Substitutions in a minibinder against a MoaD/ThiS family protein

The target was a MoaD/ThiS family protein from Desulfarculaceae.

Target sequence: MRVELSQAFEKAAGVPCLDISLPGPVSLRELLELLARERAFFAKYLSYQDDALLGAHLSVFCAGRLLKLDDAVDDGDTVKLFLPVTGG

Starting binder sequence: SKERYERVKKLFEEAKKKIDEKLKGFDPDYIEKFRNLFNHALEATLKRVEDHGGGGVEFEKDVKDFLKYLIILADPSVPEEEMEKALDKIMKLQ

The predicted pose of the binder on its target:
Amino acid sequence: MRVELSQAFEKAAGVPCLDISLPGPVSLRELLELLARERAFFAKYLSYQDDALLGAHLSVFCAGRLLKLDDAVDDGDTVKLFLPVTGG
Amino acid sequence: SKERYERVKKLFEEAKKKIDEKLKGFDPDYIEKFRNLFNHALEATLKRVEDHGGGGVEFEKDVKDFLKYLIILADPSVPEEEMEKALDKIMKLQ
């Protein structure tokens, strides 16, 4: 599956995207754990244990919809990460 | 400037009305998360205006574009392809 990063995220994480192989469906929570293993930058998002806390710092879209931590993603999916801020 | 602050606040208020109308097709939990995204974007944008005057001449256009694309993402009648294009535009605005 592919994780695409907003321009501000790209600058902070050092990459424009990440490709992750999934043997089967995982939750967004599990995906964030996998991302943190690939890049230490993402480890800070593991401390946000519910959707309200996460939503202040990160928005995740898949197929045009906001994901919850318990929503599933699969190997064929593309997810898009951005900060809850406007342009600039 | 104070004038830019009020213009930006008004832009968000106008977009909120459109977004709230579009979101009626979703469940309450999803509506709340989308509203939280909107509210965090409003707070961050107004703080940027207060702290630094916002940005250059493109700042208010970028705010308008962000809100335009966010309204599209709130609309359940928009095809997935168009939502992905709008989201790609938001991703580049940051």

All structures and binding effects here are model predictions, and experiments might show something different.

Trial 1 applied F26L+R48L+E84P to the starting binder, the initial template. Phe26 had rested against target Arg65, Arg48 had grazed the target's tail (Thr86 to Gly88), and Glu84 had bonded to target Lys80 and the backbone of Ala63 and Gly64. Together the substitutions severely impaired predicted binding. No reliable complex emerged. Proline may have distorted helix 4 while removing its polar links, though its effect was not isolated.

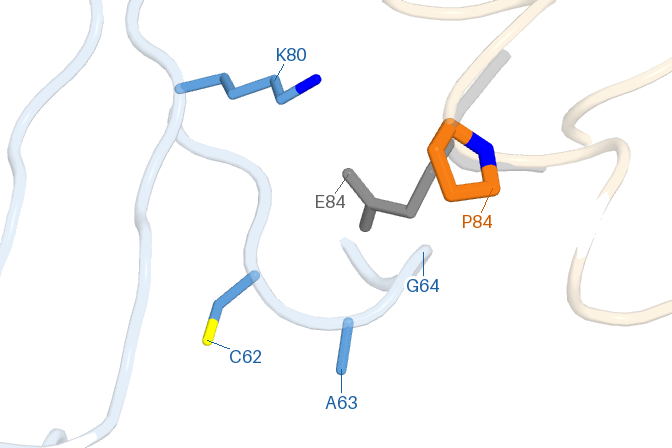
E84P near target Ala63, Gly64 and Lys80, with the old side chain gray, the new one orange and target residues blue. In every panel, a dashed line is a polar contact in that particular model; some don't hold up in repeat predictions, and the text doesn't count them.

Trial 2 tested E80D+L87Y+Q94L. Glu80 had touched target Ala63, Leu87 had sat against target Phe61, Lys80 and Phe82, and Gln94 had hydrogen-bonded to the target backbone at Ala8, Leu83 and Val85. The variant was predicted to bind far worse and was dropped. Its placement was uncertain. Tyrosine may have been too bulky at 87, and leucine could not make glutamine's side-chain hydrogen bonds.

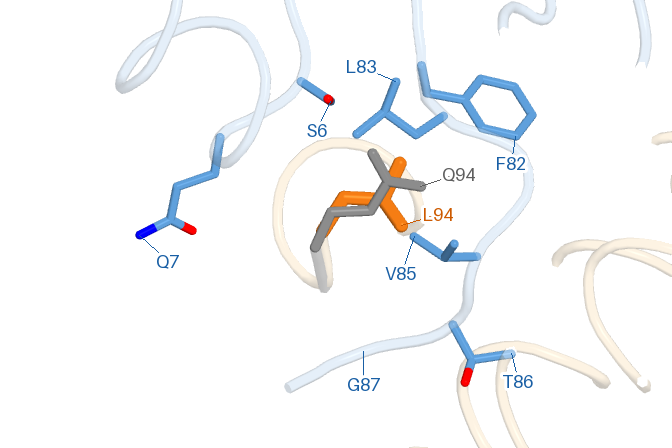
Q94L overlaid on the template's pose, near target Ser6, Leu83 and Val85.

Trial 3 combined H40N+P76E+L87V. His40 had touched target Ala56, Pro76 had brushed target Arg65, and Leu87 had met target Phe61, Lys80 and Phe82. The computed verdict was stabilizing for binding, and this became the template. Asn40 added a hydrogen bond to the backbone of target Gly55, Val87 kept leucine's partners, and Glu76 remained peripheral. The new bond and a more compact fit at 87 could both have helped.

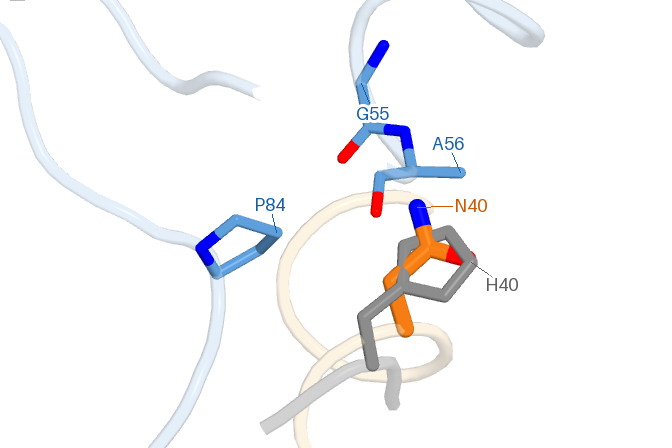
H40N beside target Gly55, Ala56 and Pro84.

Trial 4 introduced A41G+R48Y+D88S. Ala41 had made a backbone hydrogen bond with target Pro84, Arg48 had bonded to the backbone of target Gly88, and Asp88 had paired with target Lys80 while lying near the like-charged Glu4. Modelled with the target, the variant seemed a weaker binder and was set aside. Gly41 kept its bond, but Tyr48 only touched Gly88 and Ser88 lost the salt bridge. Binder Glu84 also lost its bonds to the target backbone, so thinner polar anchoring was a likely cause.

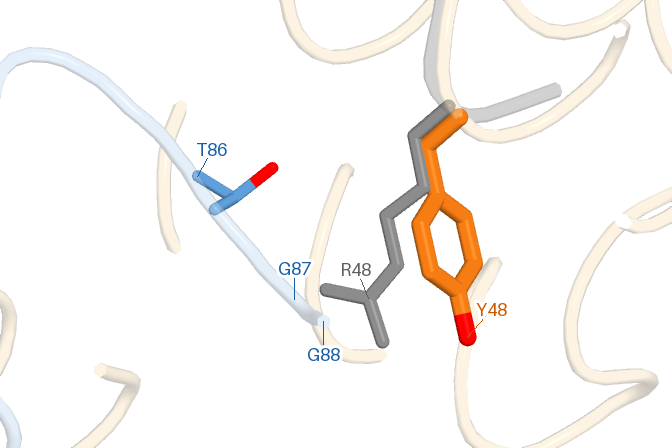
R48Y beside target Thr86, Gly87 and Gly88.

Trial 5 made F26Y+L93Q. Phe26 had leaned on target Arg65, and Leu93 had skimmed target Gly87 and Gly88. Afterward the binder was predicted to hold on far more loosely than the template, which stayed. The complex could not be modelled reliably, and the modest original contacts did not explain so large a loss.

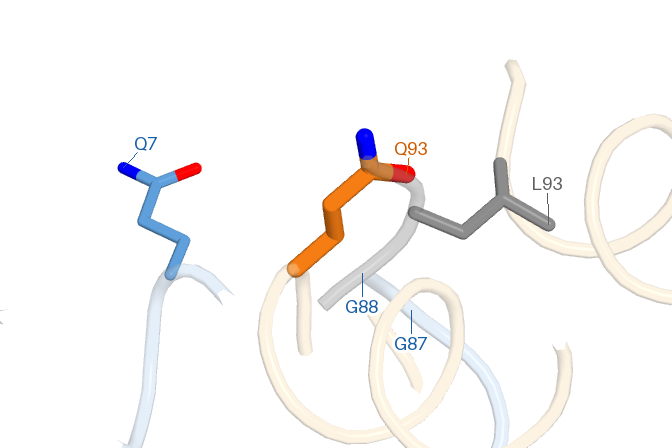
L93Q overlaid on the template's pose, near target Gln7, Gly87 and Gly88.

Trial 6 tried K33P+F34I. Lys33 had formed a salt bridge with target Asp51 and lain along Leu66 to Lys68, while Phe34 had touched target Leu66. Predicted affinity was about the same, and the template was retained. Pro33 lost the bridge, Ile34 scarcely reached Leu66, and binder Tyr30 lost its hold on that residue. A new salt bridge from binder Glu32 to target Lys68 may have compensated.

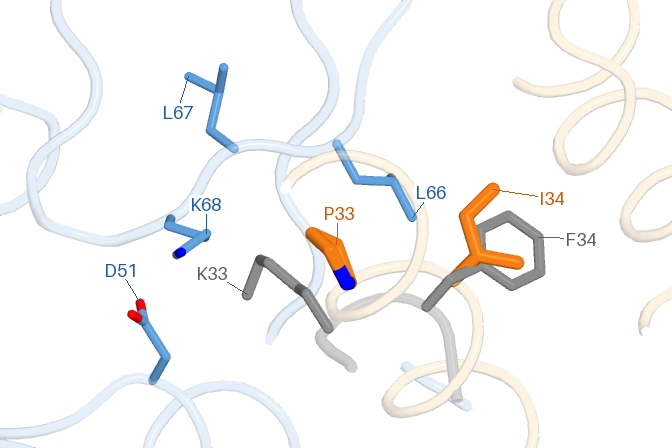
K33P+F34I near target Asp51, Leu66, Leu67 and Lys68.

Trial 7 tested F26K+M83Y+D88Q. Phe26 had contacted target Arg65, Met83 had touched target Gly64, and Asp88 had paired with target Lys80. In the model these substitutions greatly impaired binding and were discarded. No dependable pose resulted. Placing lysine near an arginine, removing an acid from a salt bridge and adding bulk against the target's loop were all plausible causes.

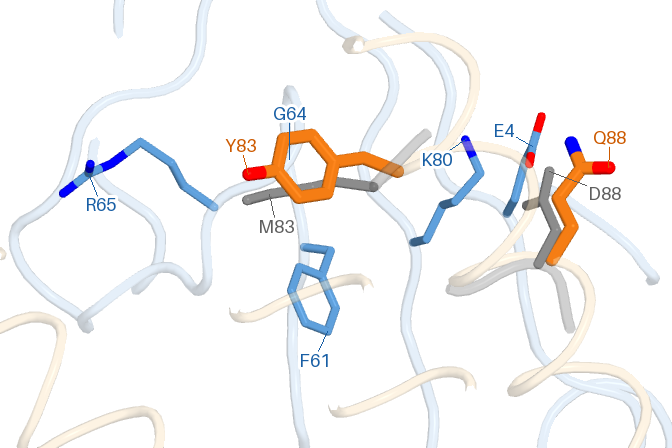
M83Y+D88Q near target Glu4, Phe61, Gly64, Arg65 and Lys80.

Trial 8 paired L37F+L73N. Leu37 had nestled against target Leu66 and Phe82, and Leu73 against target Phe61. The variant was dropped, with much poorer predicted binding. It found no convincing position on the target. Both leucines faced a hydrophobic patch, where a rigid ring may have fitted badly and a polar amide would have been costly to bury.

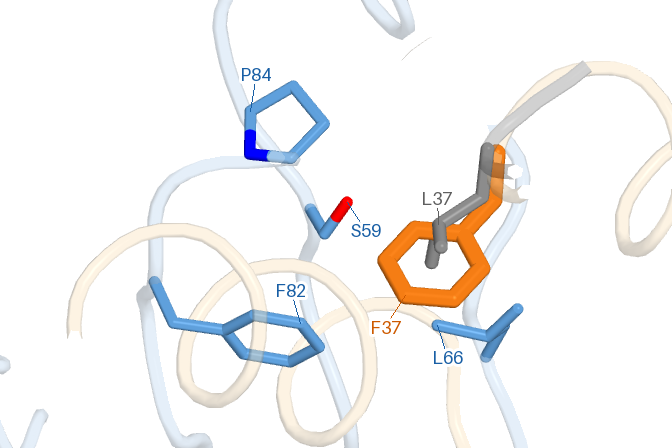
L37F overlaid on the template's pose, near target Ser59, Leu66, Phe82 and Pro84.

Trial 9 applied D29E+F34Y+V87L. Asp29 had just reached target Lys68, Phe34 had touched target Leu66, and Val87 had met target Phe61, Lys80 and Phe82. The set was computed to be strongly destabilizing for binding and was not kept. Glu29 gained a salt bridge with Lys68, and Tyr34 and Leu87 kept the same partners, but binder Glu84 lost its bonds to the backbone of target Ala63 and Gly64. The longer leucine may have displaced helix 4, although the contacts hardly explained the size of the loss.

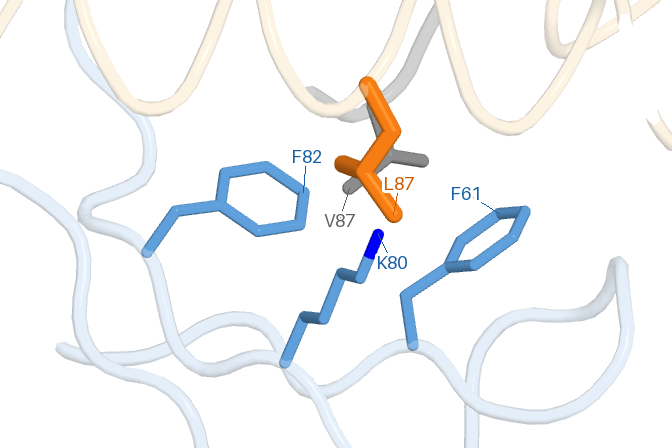
V87L against target Phe61, Lys80 and Phe82.

Trial 10 introduced A41S+A44Y. Ala41 had bonded through its backbone to target Pro84, and Ala44 had touched target Val85. The modelled variant appeared to be a stronger binder and became the template. Ser41 hydrogen-bonded to the Pro84 backbone, while Tyr44 spanned target Ala56, Pro84 and Val85 and bonded to the Ala56 backbone. The ring probably filled space that alanine had left open, though serine may have shared the credit.

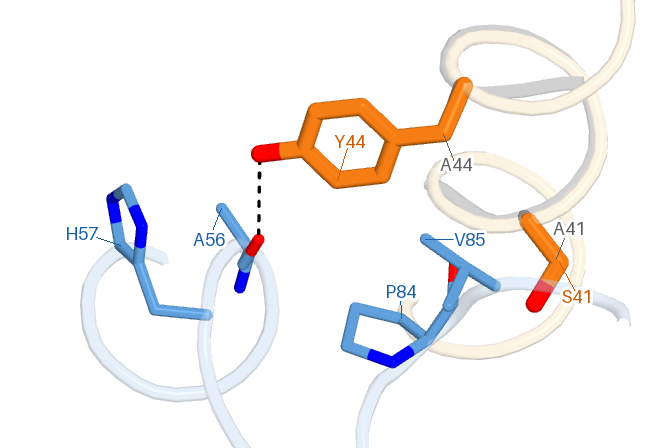
A41S+A44Y near target Ala56, His57, Pro84 and Val85.

Trial 11 made E80V+K92A. Glu80 had touched target Ala63, and Lys92 had grazed target Gln7. The binder was then expected to hold on more loosely than the template, so neither was kept. Val80 reached both Ala63 and Gly64 of the target, and Ala92 remained marginal. These contacts did not account for the decline.

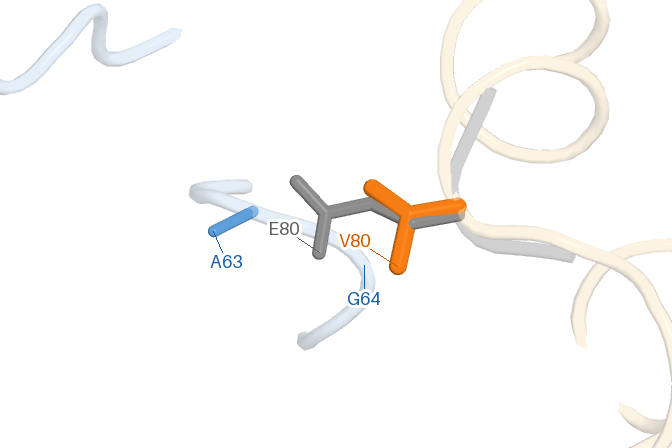
E80V beside target Ala63 and Gly64.

Trial 12 tested F26D+F66A. Phe26 had lain against target Arg65, and Phe66 against target Thr86. Predicted affinity improved, making this the template. Asp26 formed a salt bridge with Arg65, and Ala66 touched target Val85. Binder Ser41 gained a bond to the Val85 backbone, while binder Tyr44 left target Ala56. Charge pairing at 26, which leucine, tyrosine and lysine could not offer, and more room for the target's tail were both likely contributors.

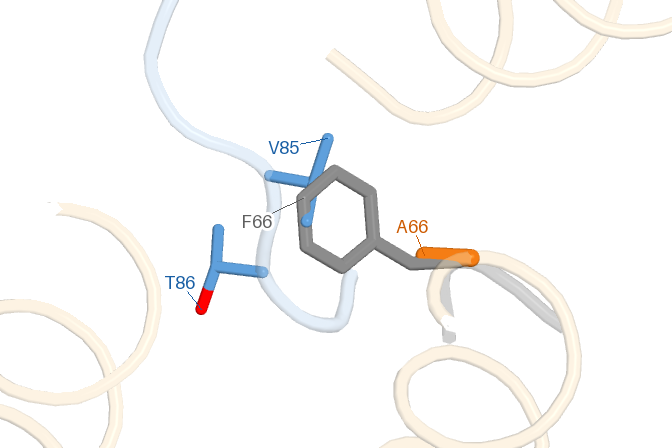
F66A beside target Val85 and Thr86.

Trial 13 combined A66S+E80I+E84S. Ala66 had touched target Val85, Glu80 had touched target Ala63, and Glu84 by now only brushed target Phe61 and Lys80. The substitutions improved predicted binding and were carried forward. Ser66 added a hydrogen bond to the backbone of target Thr86, Ile80 covered target Ala63 and Gly64, and Ser84 hydrogen-bonded to Lys80. The serines seemed to supply polar links without crowding. Isoleucine's share was unclear, since valine had made the same contacts in a variant that fared worse.

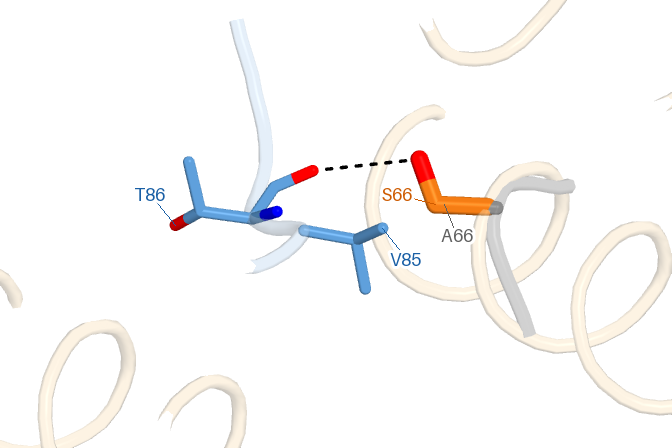
A66S beside target Val85 and Thr86.

Trial 14 tried S66F+E76S+K92L. Ser66 had touched target Val85 and bonded to the Thr86 backbone, while Glu76 and Lys92 had skimmed target Arg65 and Gln7, respectively. The variant bound worse in the model and was dropped. Phe66 touched Val85 and Thr86 without the hydrogen bond, and binder Ser41 shifted its bond from target Val85 to Pro84. Ser76 drifted out of contact and Leu92 stayed peripheral. The result again suggested that the target's tail preferred a small neighbor at 66.

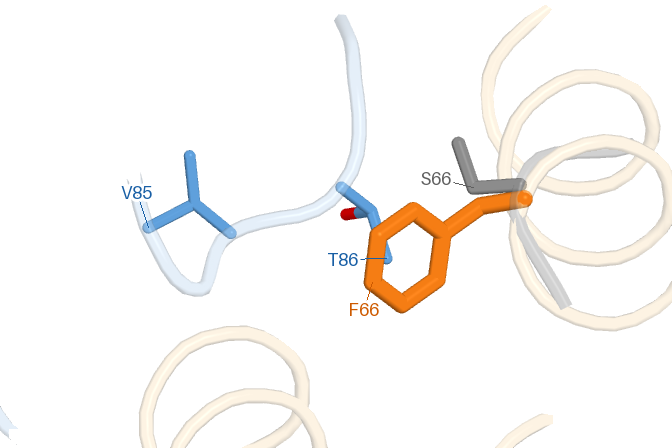
S66F beside target Val85 and Thr86.

Trial 15 applied N36D+D62Y+I90V. Asn36 had touched target Gly55, Asp62 had lain along target Gly87 and Gly88 and bonded to the latter's backbone, and Ile90 had met target Phe82 and Val85. The computed verdict was sharply destabilizing for binding, leaving the template unchanged. Asp36 had no lasting contact, Tyr62 merely grazed target Thr86, and Val90 scarcely reached Phe82. Binder Leu37 also lost Phe82, so both the tail and the hydrophobic patch were probably held less well.

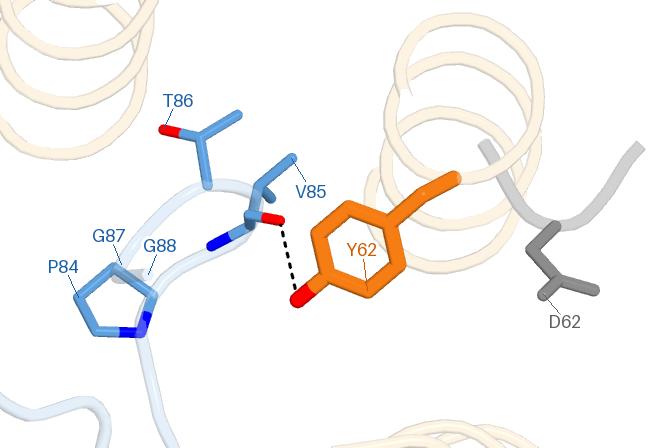
D62Y near the target's tail, from Pro84 to Gly88.

Trial 16 introduced Y30F+K33Q+I80L. Tyr30 had rested on target Arg65 and Leu66 and bonded to the Leu66 backbone, Lys33 had paired with target Asp51, and Ile80 had covered target Ala63 and Gly64. The modelled variant looked like a weaker binder and was not adopted. Phe30, lacking the hydroxyl, only brushed Gly64, Gln33 lost the salt bridge, and Leu80 kept only Ala63. Binder Asp26 also lost its bridge to Arg65. The combined losses probably mattered, although similar ones at 30 and 33 had been tolerated in trial 6, where another bridge formed.

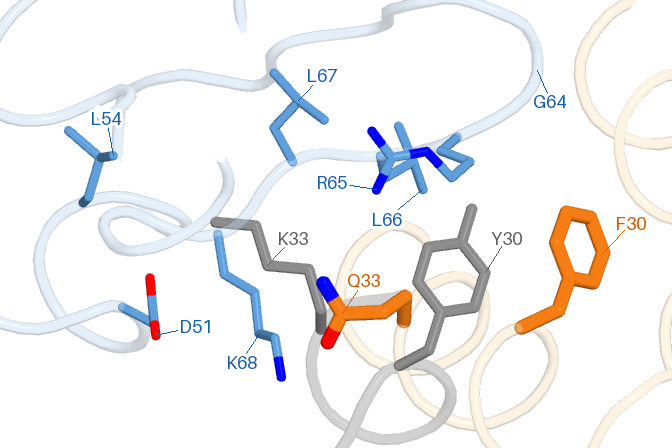
Y30F+K33Q near target Asp51 and the loop from Gly64 to Lys68.

Trial 17 tested M83Y+I90W. Met83 had touched target Phe61 and Gly64, and Ile90 had touched target Phe82 and Val85. Predicted affinity fell far below the template's. No credible complex was obtained, possibly because the large rings crowded the face where helix 4 met the target.

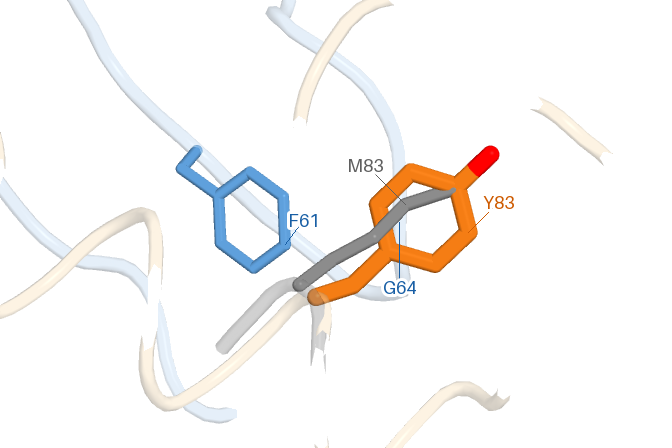
M83Y overlaid on the template's pose, near target Phe61 and Gly64.

The best design overall came from trial 13 and carried F26D+H40N+A41S+A44Y+F66S+P76E+E80I+E84S+L87V. It had a confidently modelled interface and was predicted to bind far better than the starting binder.

Final binder sequence: SKERYERVKKLFEEAKKKIDEKLKGDDPDYIEKFRNLFNNSLEYTLKRVEDHGGGGVEFEKDVKDSLKYLIILADESVPIEEMSKAVDKIMKLQ

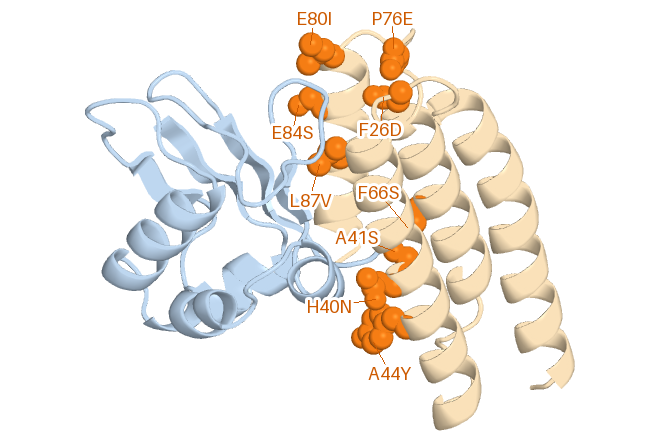
The final complex, with the target pale blue, the binder pale orange and side chains that differ from the start as orange spheres.

The predictions favored moderately sized hydrophobic side chains against target Phe61, Leu66 and Phe82, supplied by binder Leu37, Leu73, Met83, Val87, Ile90 and Met91. Around this patch they favored complementary charges, with binder Asp26, Asp27, Lys33 and Asp88 facing target Arg65, Lys68, Asp51 and Lys80, respectively. Binder Tyr30, Asn40 and Ser84 added hydrogen bonds to target Leu66, Gly55 and Lys80.

Along the target's tail, from Leu83 to Gly88, the predictions favored hydrogen-bonding partners: small serines at binder positions 41 and 66, together with Thr45, Arg48, Asp62 and Gln94, and with room for a tyrosine at 44. They disfavored variants with aromatic rings at binder positions 37, 62, 66, 83, 87 or 90, a polar residue at 73, proline at 84, or no acid at 88. Because every trial changed several residues, these preferences remained inferences from combinations.